Mutations at the interface between a nanobody and a YtkA-like domain

The nanobody covers a surface of the YtkA-like domain-containing protein where a β-strand lies beside a short helical stretch and neighbouring loops. Methionine and leucine make much of this surface nonpolar, while the strand offers backbone hydrogen bonds. All structures and binding outcomes here are computational predictions, not measured results.

Target sequence: MNGQVRWFMPFIILTLLIVGCSEQKQSQSGEMPEMIRVKLMVPDKVSIKKNVALQIQLTQGGQPVNDADHVQFQIWNEQDEPEAPSLEQGMMSSEELEAKGAITAKSAGEGLYEASYTFEQSGVYIVQVHVTAGAMHTMPRTKVTVEE

Starting nanobody: EVQLVESGGGLVQPGGSLRLSCAASGFSVSRYPIAWFRQAPGKEREGVSGISIGEGKIYYADSVKGRFTISSDNAKNTVYLQMNSLRPEDTAVYYCARIEIFVFSDGTPILIDYWGKGTLVTVSS

Computed backbone of the complex, before any changes:
Amino acid sequence: MNGQVRWFMPFIILTLLIVGCSEQKQSQSGEMPEMIRVKLMVPDKVSIKKNVALQIQLTQGGQPVNDADHVQFQIWNEQDEPEAPSLEQGMMSSEELEAKGAITAKSAGEGLYEASYTFEQSGVYIVQVHVTAGAMHTMPRTKVTVEE
Amino acid sequence: EVQLVESGGGLVQPGGSLRLSCAASGFSVSRYPIAWFRQAPGKEREGVSGISIGEGKIYYADSVKGRFTISSDNAKNTVYLQMNSLRPEDTAVYYCARIEIFVFSDGTPILIDYWGKGTLVTVSS
Repeated sequence: MNGQVRWFMPFIILTLLIVGCSEQKQSQSGEMPEMIRVKLMVPDKVSIKKNVALQIQLTQGGQPVNDADHVQFQIWNEQDEPEAPSLEQGMMSSEELEAKGAITAKSAGEGLYEASYTFEQSGVYIVQVHVTAGAMHTMPRTKVTVEE
Repeated sequence: EVQLVESGGGLVQPGGSLRLSCAASGFSVSRYPIAWFRQAPGKEREGVSGISIGEGKIYYADSVKGRFTISSDNAKNTVYLQMNSLRPEDTAVYYCARIEIFVFSDGTPILIDYWGKGTLVTVSS
């Protein structure tokens, strides 16, 4: 796993530690905010019709992130040709994701977010989480093999 | 210095049209995805449309498909949003933003790294 943070500069402008209105102050290319890092904690293999936990751990600068704006899981059978991470996915609102069937995770403290899911058919599935926090939207994904 | 300057907002009646412009400087619009976001009072900022010239891909939110068209003029380093059949619910401040997409082993984060001050669109009878 390798993280590269792109981020903002100190503003000669009146920048304080707070963001303006509802938007973060952004800097030149060399001073971007630290990136949120996501550890997917989803089993590689699960049994059909068993309730499983879908979990992630969020950190930023090595510290837990408990106040992400939204954490939502999308799940597709890989045969349905799920979308690769893209501009489109990064622009979707939480409401659009819910309308497309995303499952909302809840904070469980110490950077942990979790949701429950039951796979109804065997196969290989893509599990992708959408983490939205301020100006960042990150969409890591993994595969889950569901066996009879 | 990277800058994005929006223009073209205004007051328009329902069913009317406006064309927004996003003039970019300090980078080429052909090298970064450019996106329009909007924020109405009391609502979260939402994505409206985006264009990735290098990938030849365009995105529209479901609420604007068929009514809005995004385009670019690379020679002018400018991205446009043509908004037709406007509705009161399109009332918002519209922002043009530069998008950075990273590819890491643990995901593909998308970062909005620059945006402009916005241009107000009001749709009202």

Numbering is sequential along each chain and follows no antibody scheme. Initially, the binder's third complementarity-determining region (CDR3) runs along the target strand, with Ile110 and Ile112 forming backbone hydrogen bonds to target His137 and Ala135. Binder Pro33, Ala35, Phe37 and Ile99 cover the target's helical Leu87 and Met91. Each mutant is made from, and compared with, the running best.

1. Mutating tyrosine 59 to lysine in CDR2 and phenylalanine 104 to isoleucine in CDR3 is expected to reduce affinity. Tyr59 lies against target Glu88 and Met91 and hydrogen-bonds to Glu96, while Phe104 meets target Arg37. Lysine might seem suited to the nearby glutamates, but the mutant cannot be placed reliably, and neither mutation can be blamed alone. Both are discarded.

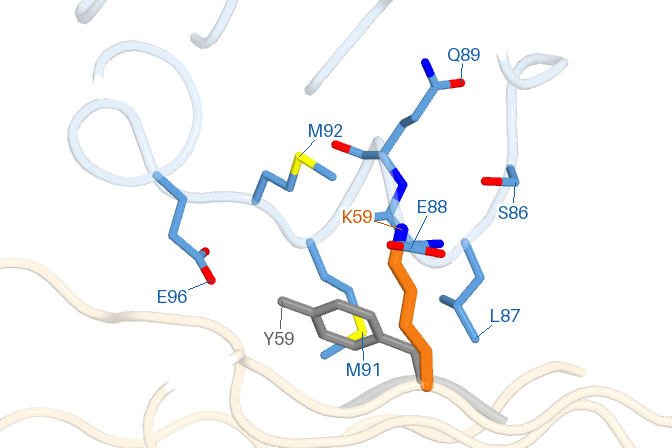
Tyrosine 59 to lysine, overlaid on the earlier pose, with the old side chain gray, the new one orange, and target residues including Glu88, Met91 and Glu96 blue. Only one of the repeated predictions is pictured each time, with dashes for its possible hydrogen bonds; the text goes by what most predictions agree on, which may be fewer bonds.

2. With threonine 108 changed to glutamine in CDR3, predicted affinity is essentially unchanged. Either polar side chain only grazes target Pro85, His137, Thr138 and Met139, so the extra length apparently finds no useful partner. Binder Leu111 loses contact with target Met32, and the starting design is retained.

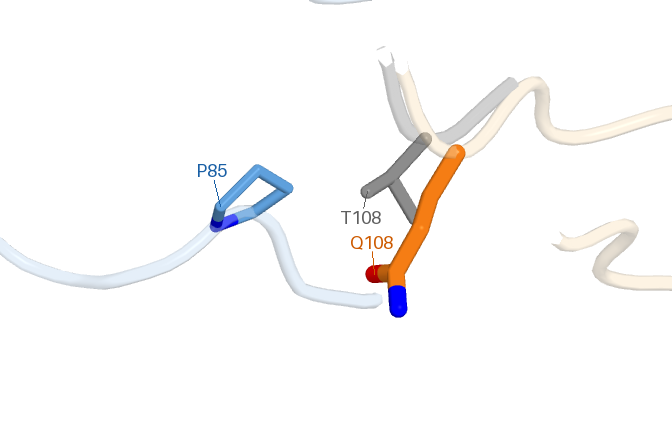
Threonine 108 to glutamine, beside target Pro85.

3. The CDR3 mutant combining isoleucine 101 to phenylalanine and glycine 107 to leucine scores below the running best. Ile101 sits at the margin of target Leu87, and Gly107 at that of Met139 and Pro140. Added bulk or lost flexibility could disturb the loop, but the mutant's pose is too uncertain to tell. Neither mutation is kept.

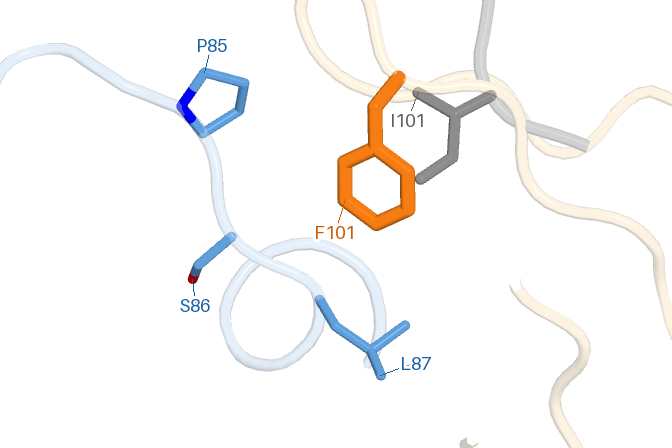
Isoleucine 101 to phenylalanine, near target Pro85, Ser86 and Leu87.

4. Phenylalanine 104 to tyrosine with aspartate 106 to tryptophan, both in CDR3, performs about as well in silico as the running best. Target Arg37 loses both its packing against Phe104 and its salt bridge to Asp106, and the tryptophan only brushes target Thr138, Pro140 and Arg141. The Arg37 contacts therefore seem dispensable, although a shift in pose may compensate. The starting design stays.

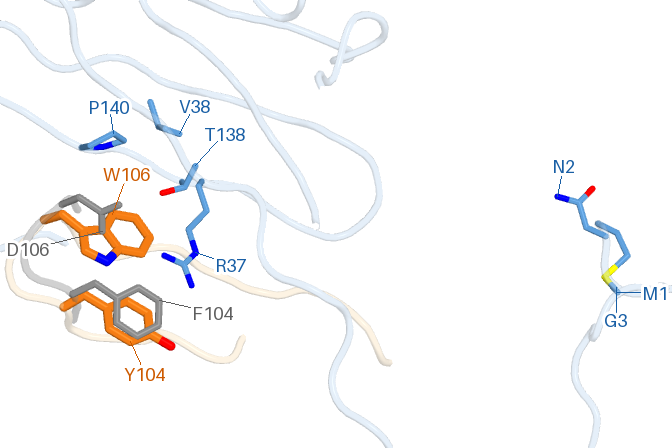
Phenylalanine 104 to tyrosine and aspartate 106 to tryptophan, with target Arg37, Thr138 and Pro140.

5. When leucine 111 is changed to isoleucine in CDR3, predicted affinity falls. Leucine rests against target Met32 and Ala135, whereas the mutant has no dependable pose. Because the two residues are isomers, shape is the likely cause: branching at the β-carbon may fit poorly between neighbours that bond to the target backbone. Leucine is retained.

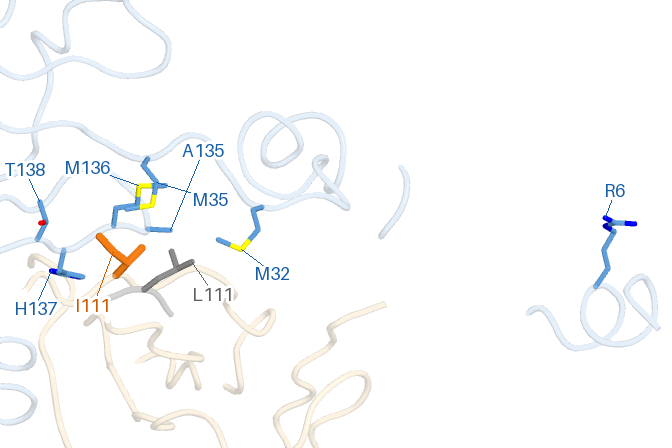
Leucine 111 to isoleucine, among target Met32, Ala135 and His137.

6. Changing glycine 107 to proline and aspartate 113 to serine in CDR3 makes the nanobody less likely to bind, by the model. Gly107 lies at the edge of the interface, and Asp113 contacts target Met32. Proline may restrict a bend that glycine permits, but the mutant's placement is uncertain and the serine could also contribute. Both are dropped.

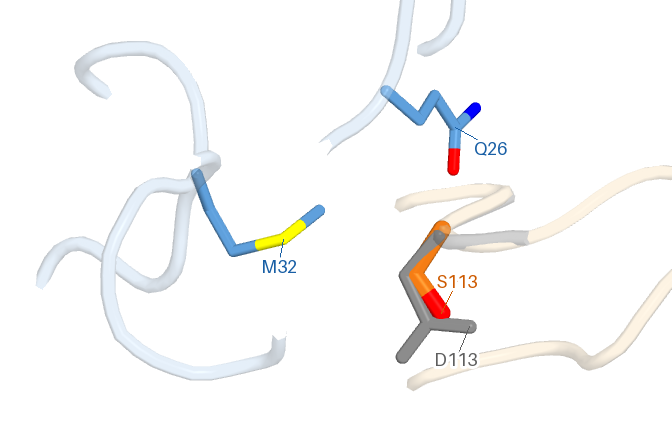
Aspartate 113 to serine, overlaid on the earlier pose near target Gln26 and Met32.

7. Proline 109 to methionine in CDR3 scores far above the running best. Methionine keeps proline's contacts with target Met35 and Thr138 and adds Met136. As the pose shifts, binder Thr108 reaches target Ser86 and forms a backbone hydrogen bond with Met139. The longer side chain probably fills this nonpolar patch better, while removing the proline ring may let the loop pair further along the strand. This mutant becomes the running best.

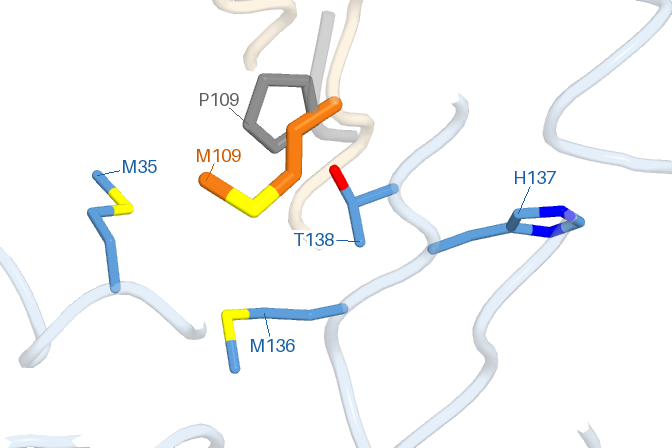
Proline 109 to methionine, with target Met35, Met136 and Thr138.

8. Threonine 108 to serine with isoleucine 110 to proline, both in CDR3, is expected to reduce affinity greatly. The original residues form backbone hydrogen bonds to target Met139 and His137, respectively, and Ile110 also contacts target Ser86, Gly90 and Met139. No reliable pose emerges for the mutant. Proline lacks an amide hydrogen and plausibly breaks the strand pairing, though its effect is not isolated. Neither mutation is carried forward.

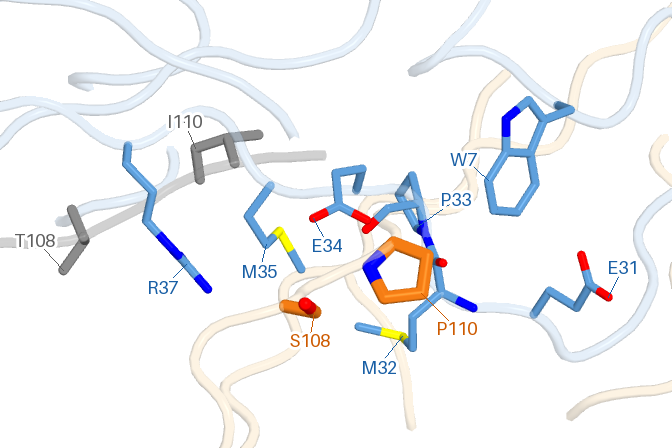
Threonine 108 to serine and isoleucine 110 to proline, overlaid on the earlier pose with target Met32, Pro33 and Met35.

9. A mutant carrying isoleucine 99 to phenylalanine and aspartate 106 to histidine in CDR3 underperforms in silico. Phe99 keeps target Leu87 and adds Gly90 and Met91, while His106 preserves the backbone hydrogen bond that Asp106 now makes to target Arg141. However, the pose shifts, separating binder Pro33 from target Leu87 and binder Asp62 from its salt-bridge partner, target Lys100. Such losses may outweigh the local gain, and the pair is rejected.

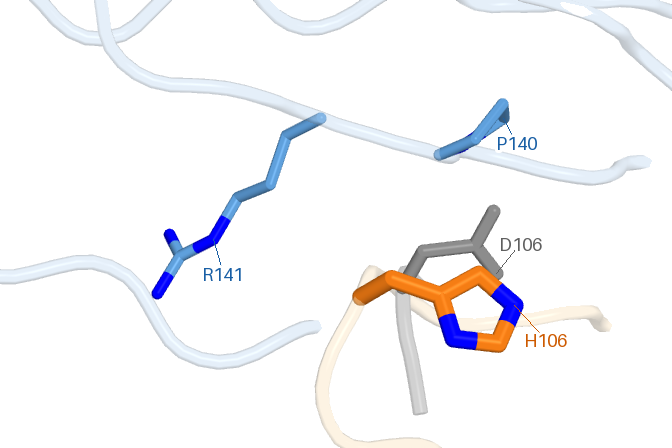
Aspartate 106 to histidine, beside target Pro140 and Arg141.

10. With threonine 108 changed to serine and leucine 111 to methionine, predicted affinity falls. Position 108 exchanges its backbone pairing with target Met139 for a hydrogen bond to the backbone of Arg141. Position 111 moves from target Pro33 and Ala135 to Gly90 and His137, suggesting that CDR3 slides along the strand. Binder Phe102 loses target Met32 and Met35, which may be part of the cost. The running best is unchanged.

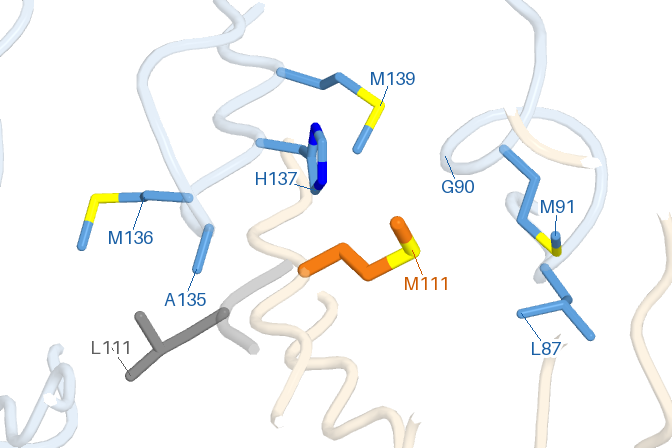
Leucine 111 to methionine, near target Gly90, Ala135 and His137.

11. Tyrosine 32 to threonine in CDR1, together with isoleucine 110 to threonine in CDR3, outperforms the running best in silico. Neither residue at binder position 32 makes a persistent target contact. Thr110 leaves isoleucine's site for target Met136 and Thr138, hydrogen-bonding to the latter, while binder Met109 moves to target Pro85 and Ser86. The loop appears to slip by one residue, with Leu111 now paired to target His137. Threonine's hydroxyl may stabilise this register, although the mutations are not tested separately. Both are carried forward.

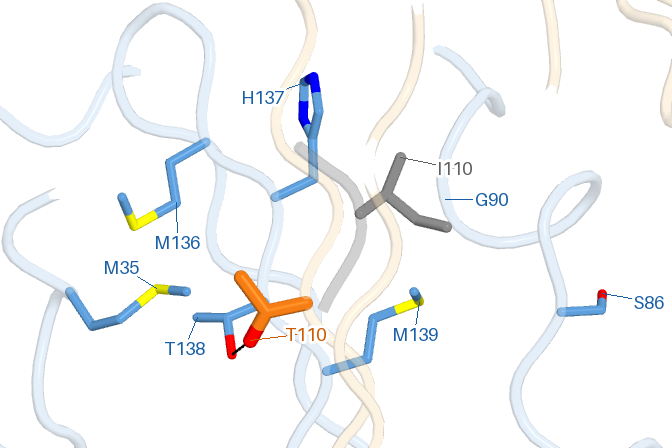
Isoleucine 110 to threonine, with target Ser86, Met136 and Thr138.

12. Combining tyrosine 59 to asparagine with leucine 111 to methionine is expected to enhance affinity. Asn59 keeps target Glu88 but releases Met91. Met111 retains leucine's contacts with target Leu87, Gly90 and His137, and binder Thr110 gains target Met35. Flexible methionine may suit the site that position 111 now occupies, but it also appears in the lower-scoring mutant 10, so the background or the accompanying mutation probably matters. Both mutations join the running best.

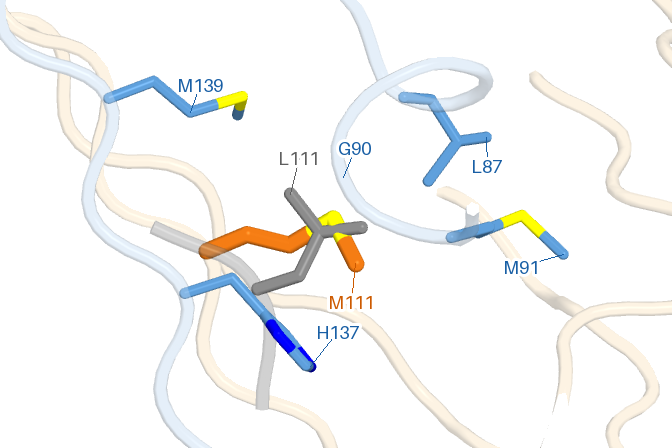
Leucine 111 to methionine, among target Leu87, Gly90 and His137.

13. Tyrosine 114 to leucine, at the end of CDR3, scores below the running best. Tyrosine reaches target Gln28, whereas the shorter leucine finds no lasting partner. The pose shifts, and binder Thr110 and Ile112 lose target Met35 and Pro33, respectively. The ring may thus help position the preceding segment, and tyrosine is kept.

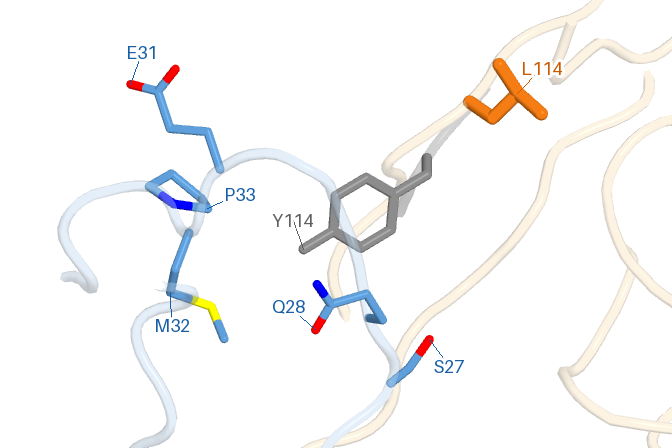
Tyrosine 114 to leucine, near target Gln28, Met32 and Pro33.

14. Serine 52 to asparagine in CDR2 and aspartate 113 to threonine in CDR3 make the nanobody more likely to bind, by the model. Position 52 loses a marginal contact with target Leu87. Thr113 keeps the backbone hydrogen bond to target Ala135 but lacks aspartate's bond to His137. Elsewhere, binder Glu44 gains target Ser94 and binder Thr110 loses target Met35. These contacts do not clearly explain the gain. Both mutations are adopted.

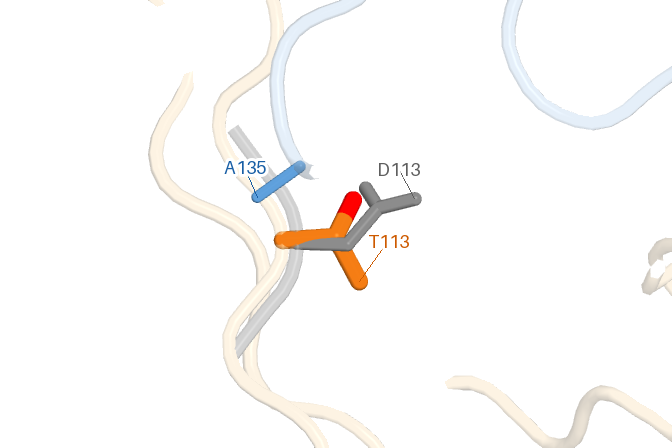
Aspartate 113 to threonine beside target Ala135, with the earlier binder overlaid on the new pose.

15. When threonine 108 is changed to isoleucine and methionine 111 to tyrosine, predicted affinity holds roughly level. Position 108 leaves target Pro140 and takes over the contacts of binder Met109 with target Pro85, Ser86 and Met139. Position 111 leaves target Leu87 and Gly90 for Met32, Pro33, Ala135 and Met136. CDR3 seems to return to its earlier register, trading one set of largely nonpolar contacts for another. The running best stands.

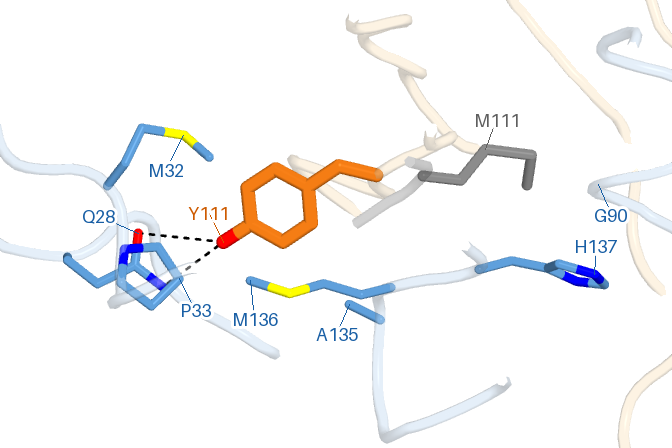
Methionine 111 to tyrosine, with target Met32, Pro33, Gly90 and Ala135.

16. The mutant with proline 33 to valine in CDR1 and methionine 111 to lysine scores far below the running best. It adopts a different pose, in which Val33 lacks proline's contact with target Leu87. Lys111 also loses Leu87, although it keeps the backbone bond to target His137, touches Met91 and hydrogen-bonds to the Gly90 backbone. Uncovering the leucine and bringing a charge into nonpolar surroundings could each be costly. Both mutations are discarded.

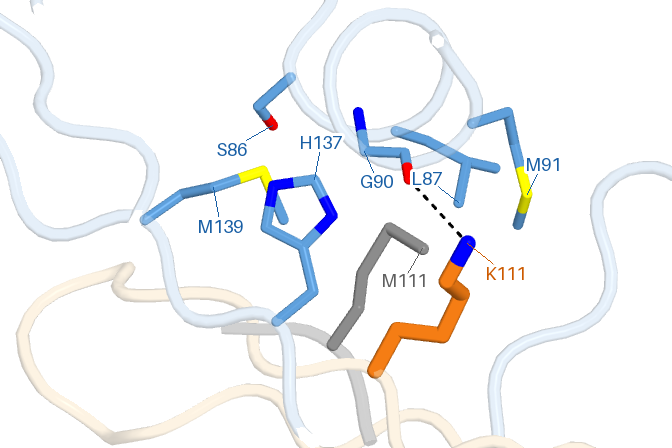
Methionine 111 to lysine, near target Leu87, Gly90, Met91 and His137.

The best design overall is mutant 14, which scores far above the starting nanobody and has a confidently predicted interface. Its new residues are Thr32, Asn52, Asn59, Met109, Thr110, Met111 and Thr113.

Final nanobody: EVQLVESGGGLVQPGGSLRLSCAASGFSVSRTPIAWFRQAPGKEREGVSGINIGEGKINYADSVKGRFTISSDNAKNTVYLQMNSLRPEDTAVYYCARIEIFVFSDGTMTMITYWGKGTLVTVSS

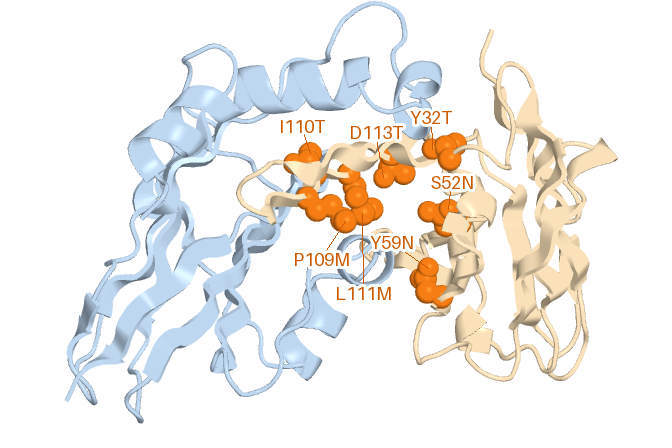
The final complex, with the target pale blue, the binder pale orange and the side chains that differ from the start as orange spheres.

Against this target, the predictions favour a CDR3 that pairs with the strand and its adjoining loop, here through backbone bonds from binder positions 109, 111 and 113 to target Met139, His137 and Ala135. Methionine at 109 has the clearest support, as the only gain traced to a single mutation. Paired mutations suggest a small hydrogen-bonding residue at 110, facing target Thr138, and a flexible nonpolar one at 111, facing target Leu87 and Gly90.

The favoured design also keeps target Leu87 and Met91 covered by the binder's nonpolar Pro33, Ile99, Ala35 and Phe37. Nearby, binder Lys43 and Asp62 form salt bridges with target Glu95 and Lys100. Tyrosine is preferred to leucine at binder position 114, although it is not among the final design's main contacts. The predictions argue against proline at 109 and, in the starting background, isoleucine at 111. With less certainty, because each comes with a second mutation, they also disfavour proline at 107 or 110, phenylalanine at 99 or 101, valine at 33 and lysine at 111.